# Designing a nanobody against isonitrile hydratase

Target, isonitrile hydratase: MKIAIVCFDNFTDIDVFLPWDLLNRVRLVGGISDWDVQLLGTEQSHISMSGLRIPMTGSISNIPFADAVIFASGKGVKDLYKNQQYINSIHVDPQRQLIGSMCSGSLLLGAKKLLTGKKATTYPSAVEQLKEFGVEVIEKSFVNEGNISTAAGCFAAQELSAWIIRTLLNEEMVDIVLETVQPVGKGLYF

Starting nanobody, numbered sequentially along the chain: QVQLVETGGGLVQAGGSLRLSCATSGFSVRDSDSGWYRQAPGKERELVASISKDGKANYADSVKGRFTISRDNAKNTISLEMNSLKPDDTAVYYCNIHPESDPFADNWGQGTQVTVSS

All structures and binding effects here are computed predictions, not experimental measurements.

## Step 1: K56Y

If I introduce K56Y into the binder, does binding go down?

Prediction: Yes, it drops.

In the starting design, Lys56 of CDR2 forms a salt bridge with target Asp67. Tyrosine cannot supply that positive charge, which may explain the loss, but the variant cannot be placed reliably on the target, so its contacts are unknown. The starting design remains the incumbent, the best design so far.

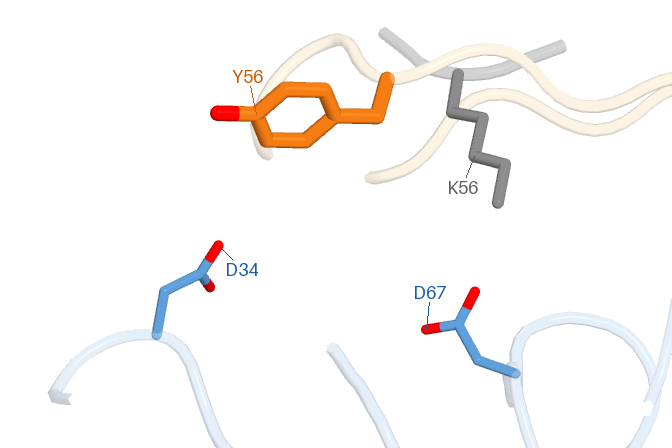
K56Y near target Asp34 and Asp67, with the old side chain in gray, the new one in orange and target residues in blue. Throughout, dashed lines are the polar contacts of just the one model drawn; the discussion ignores those that don't recur across predictions.

## Step 2: D106E

Is binding better after D106E, or not?

Prediction: Not better; about the same.

Asp106 in the binder's CDR3 only grazes target Ser61. Glutamate carries the same charge on a longer arm and rests against that serine, while binder Pro103 loses its packing with target Thr57. The gain and loss may cancel, and the change is not kept.

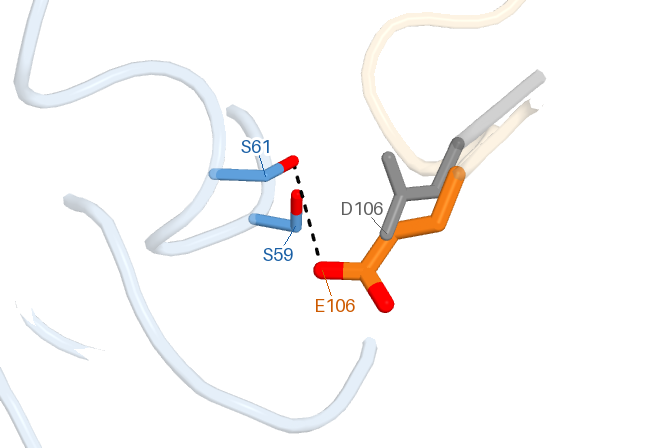
D106E beside target Ser59 and Ser61.

## Step 3: F104L

What does F104L do to the strength of the complex?

Prediction: Weakens it.

Phe104 in CDR3 lies against the target's loop residues Gln44, Met56, Thr57 and Gly58. Leucine is also hydrophobic, but it lacks the broad, flat ring that probably suits this surface. The variant's modelled position is too uncertain to show new contacts. Phe104 stays.

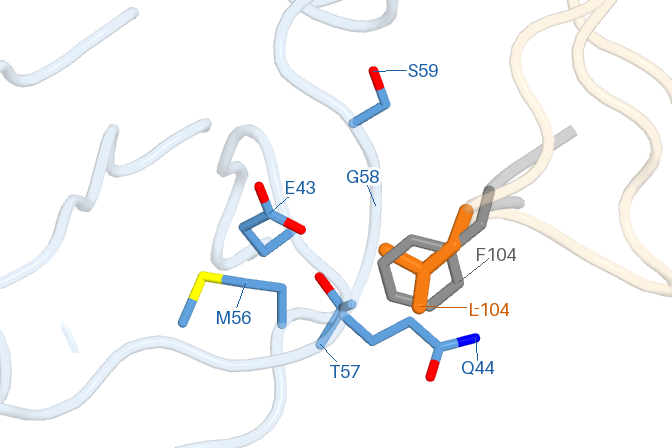
F104L with target Glu43, Gln44 and Met56 through Ser59.

## Step 4: S34D

Good or bad for binding: S34D?

Prediction: Neither good nor bad.

Ser34 in CDR1 just brushes target Phe65, and aspartate does the same. Elsewhere, binder His98 gains contact with target Asn62, and binder Pro103 loses contact with target Thr57. Position 34 seems too peripheral for the added charge to matter, and the incumbent stands.

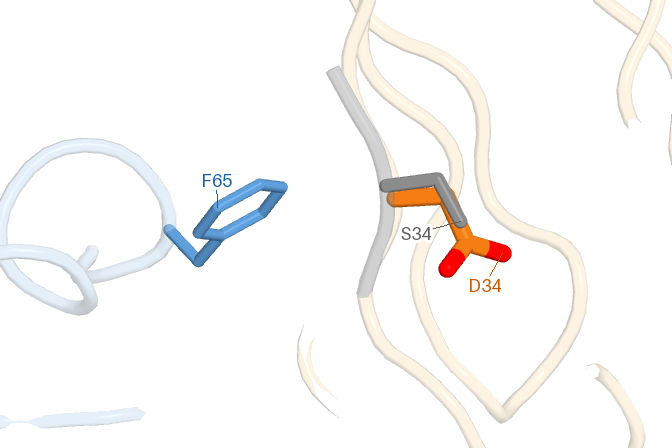
S34D next to target Phe65.

## Step 5: K56R

Does K56R reduce binding to the target?

Prediction: No, binding holds.

Arginine preserves the salt bridge that binder Lys56 makes with target Asp67. Taken with the tyrosine result, this suggests that either positive side chain serves in the starting design. Arginine offers no clear advantage, so lysine stays.

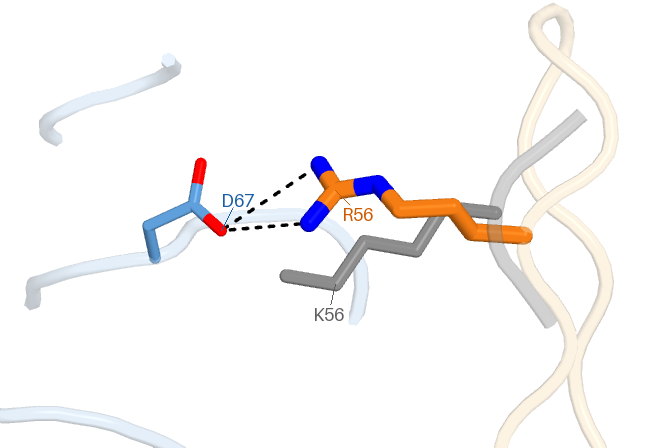
K56R alongside target Asp67.

## Step 6: D33N

Is the D33N variant worse at binding the target than the incumbent?

Prediction: No, it is better.

Asp33 in CDR1 sits against target Phe65 and forms a salt bridge with target Lys2. Asparagine keeps the packing but gives up that bridge, and the one between binder Lys56 and target Asp67 disappears too.

These losses do not explain the gain. Possibly a neutral amide is easier than a charged carboxylate to shield from water beside an aromatic ring. D33N is carried forward in the new incumbent.

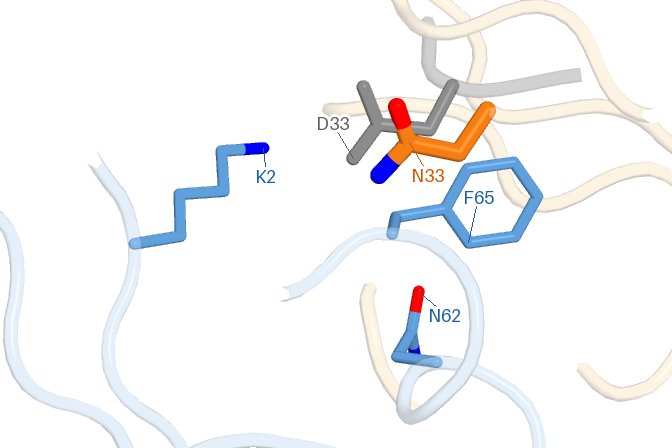
D33N among target Lys2, Asn62 and Phe65.

## Step 7: F104A

So if I introduce F104A, does binding go down?

Prediction: Yes, it drops.

The binder's Phe104 ring spans target Gln44 and Met56 through Gly58, whereas alanine merely skims Thr57, Gly58 and Ser59. Neighboring binder Pro103 loses its backbone hydrogen bonds to target Ser59 and Asn62, although binder Asp106 gains packing and a hydrogen bond with Ser59. The ring may both cover the surface and hold CDR3 in place. The change is discarded.

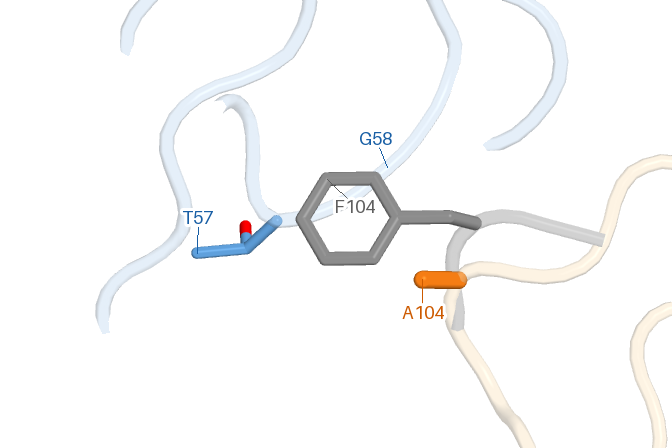
F104A near target Thr57 and Gly58, with the old binder superimposed on the new pose.

## Step 8: D106Y

Is binding better after D106Y, or not?

Prediction: No, it is far worse.

In the current incumbent, binder Asp106 hydrogen-bonds to target Ser61. With tyrosine, no trustworthy arrangement of the complex emerges. Since glutamate is tolerated in step 2, the trouble may be the ring's bulk, the missing negative charge, or both. Asp106 stays.

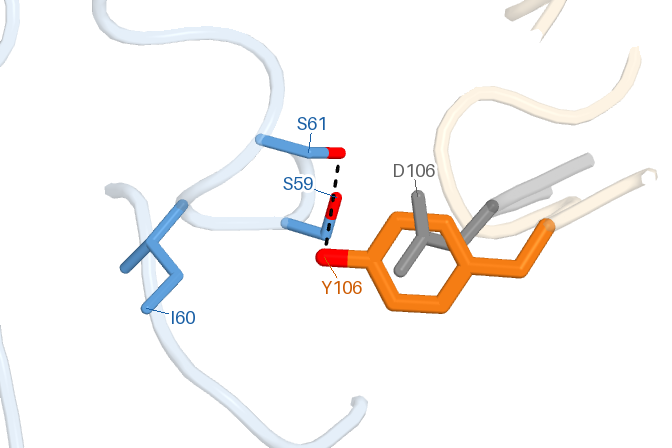
D106Y with target Ser59, Ile60 and Ser61.

## Step 9: S50F

What does S50F do to the strength of the complex?

Prediction: Weakens it.

Ser50 in CDR2 rests against target Phe65. Phenylalanine keeps that contact and also reaches target Pro64 and Arg96, while binder His98 gains packing with Phe65. Added contact need not mean a better fit: the ring may crowd a space suited to a small side chain. The incumbent is unchanged.

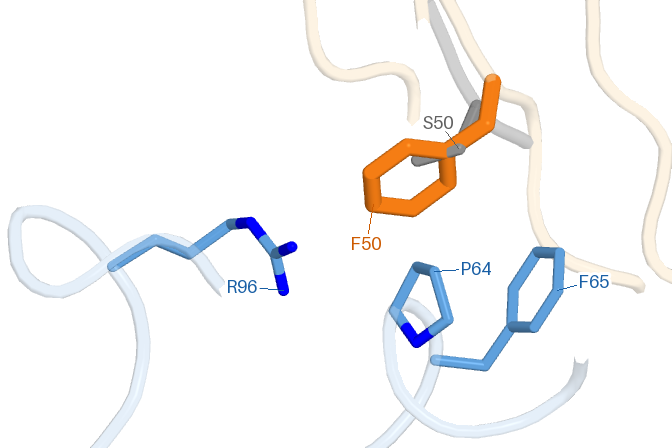
S50F beside target Pro64, Phe65 and Arg96.

## Step 10: F104T

Good or bad for binding: F104T?

Prediction: Bad.

Of the target patch under binder Phe104, threonine keeps only Gly58, giving up Gln44, Met56 and Thr57. Like leucine and alanine, this short, branched side chain appears unable to stand in for an aromatic face. It is not kept.

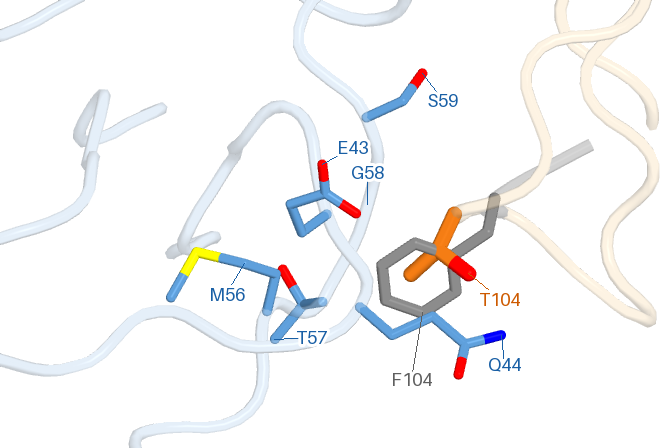
F104T with target Glu43, Gln44 and Met56 through Ser59.

## Step 11: N58E

Does N58E reduce binding to the target?

Prediction: Yes, it reduces it.

Asn58 in CDR2 lies against target Arg96 and hydrogen-bonds to it. Glutamate retains the packing and replaces the hydrogen bond with a salt bridge. That looks favorable, so the contacts alone do not account for the result. Stripping water from the new charge may cost more than the pairing returns. Asn58 stays.

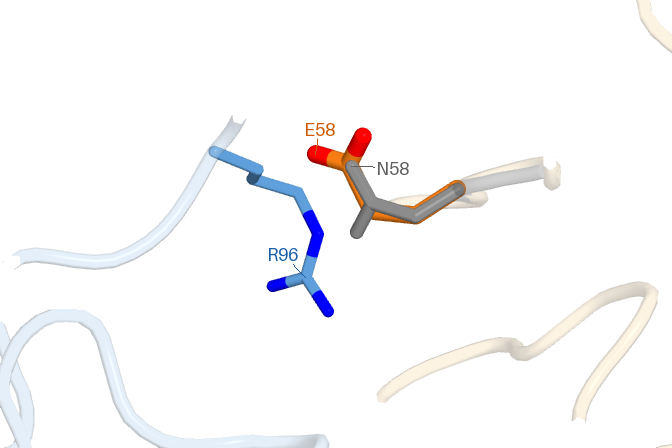
N58E next to target Arg96.

## Step 12: H98V

Is the H98V variant worse at binding the target than the incumbent?

Prediction: No, it is better.

His98 in CDR3 both touches and hydrogen-bonds to Ser61, in a target helix. Valine keeps only the packing. Elsewhere, binder Asn33 gains a hydrogen bond to target Asn62, and binder Phe104 reaches target Glu43. The more compact side chain may let the surrounding loops settle against the target. The incumbent becomes D33N+H98V.

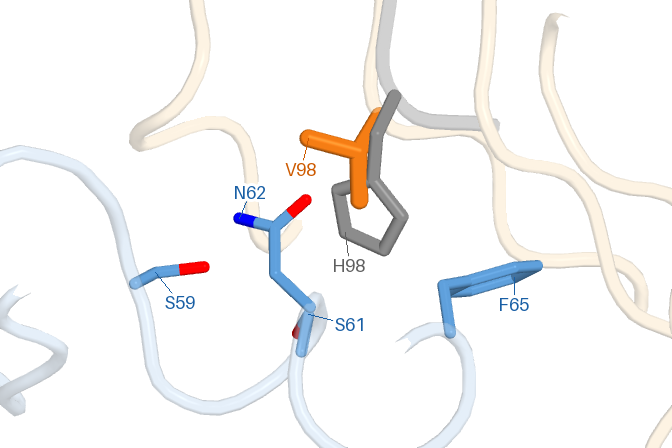
H98V among target Ser59, Ser61, Asn62 and Phe65.

## Step 13: N33D

So if I introduce N33D, restoring the starting residue, does binding go down?

Prediction: Yes, it drops sharply.

Back at binder position 33, aspartate still meets target Phe65 and regains the salt bridge with target Lys2, but asparagine's hydrogen bond to target Asn62 is lost. As in step 6, a neutral amide seems to suit this site better than a charge, even one with a partner available. Asn33 is retained.

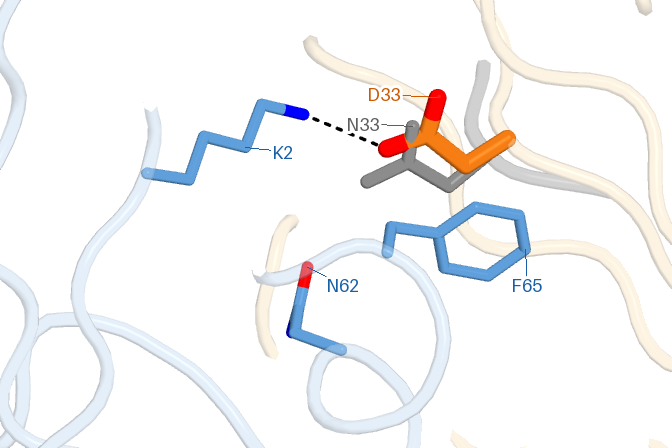
N33D with target Lys2, Asn62 and Phe65.

## Step 14: S50N

Is binding better after S50N, or not?

Prediction: No, it is worse.

Serine and asparagine at binder position 50 both lean on target Phe65, so the contacts offer no explanation. Asparagine and the earlier phenylalanine differ in polarity but are both larger than serine, which hints at limited room. Ser50 stays.

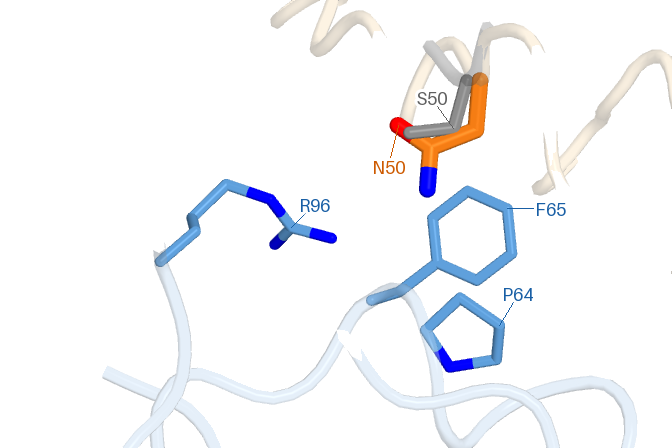
S50N near target Pro64, Phe65 and Arg96.

## Step 15: F104Y

What does F104Y do to the strength of the complex?

Prediction: Strengthens it.

Tyrosine preserves the binder ring's contacts with target Gln44, Met56, Thr57 and Gly58, and adds a hydrogen bond to the Met56 backbone. It probably succeeds because it keeps the aromatic face while offering a hydroxyl group.

Other shifts may contribute. Binder Asp61 and Asn96 gain hydrogen bonds to target Gln95 and Ser61, respectively, and binder Val98 now meets target Asn62. Binder Lys53 also no longer sits close to the like charge of target Lys2. The change is kept.

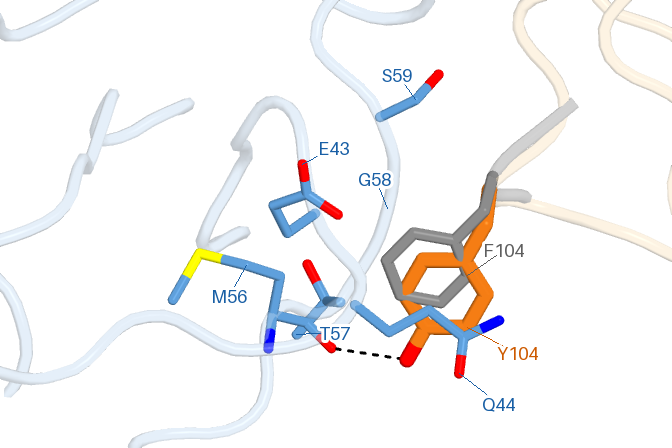
F104Y with target Glu43, Gln44 and Met56 through Ser59.

## The final design

The best design overall is D33N+H98V+F104Y. It is predicted to bind far better than the starting nanobody, and its interface is modelled with confidence.

Final sequence: QVQLVETGGGLVQAGGSLRLSCATSGFSVRDSNSGWYRQAPGKERELVASISKDGKANYADSVKGRFTISRDNAKNTISLEMNSLKPDDTAVYYCNIVPESDPYADNWGQGTQVTVSS

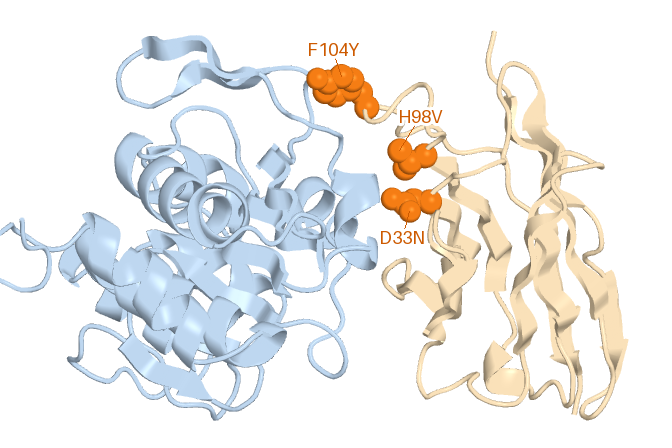
The whole final complex, with the target in pale blue, the binder in pale orange and the side chains of D33N+H98V+F104Y as orange spheres.

## What this target wants from a binder

The predictions favor an aromatic ring at binder position 104, with tyrosine the best of those tried, covering target Gln44 and Met56 through Gly58. Around it, the backbones of binder Pro103 and Ala105 hydrogen-bond to target Ser59. Target Ser61 is met by a compact valine at binder position 98 and by hydrogen bonds from binder Asn96 and Asp106.

Against target Phe65, the predictions favor neutral asparagine at binder position 33 and a small serine at 50. They also prefer asparagine to glutamate at binder position 58, opposite target Arg96. Framework residues Tyr37, Glu44 and Leu47 touch target His91, Asn88 and Pro64, respectively, but their preferences are untested.

The predictions argue against removing the binder's ring at 104, enlarging position 50, or placing tyrosine at 56 or 106. They also disfavor aspartate at 33 and glutamate at 58: each forms a modelled salt bridge, yet the neutral amide is expected to bind better.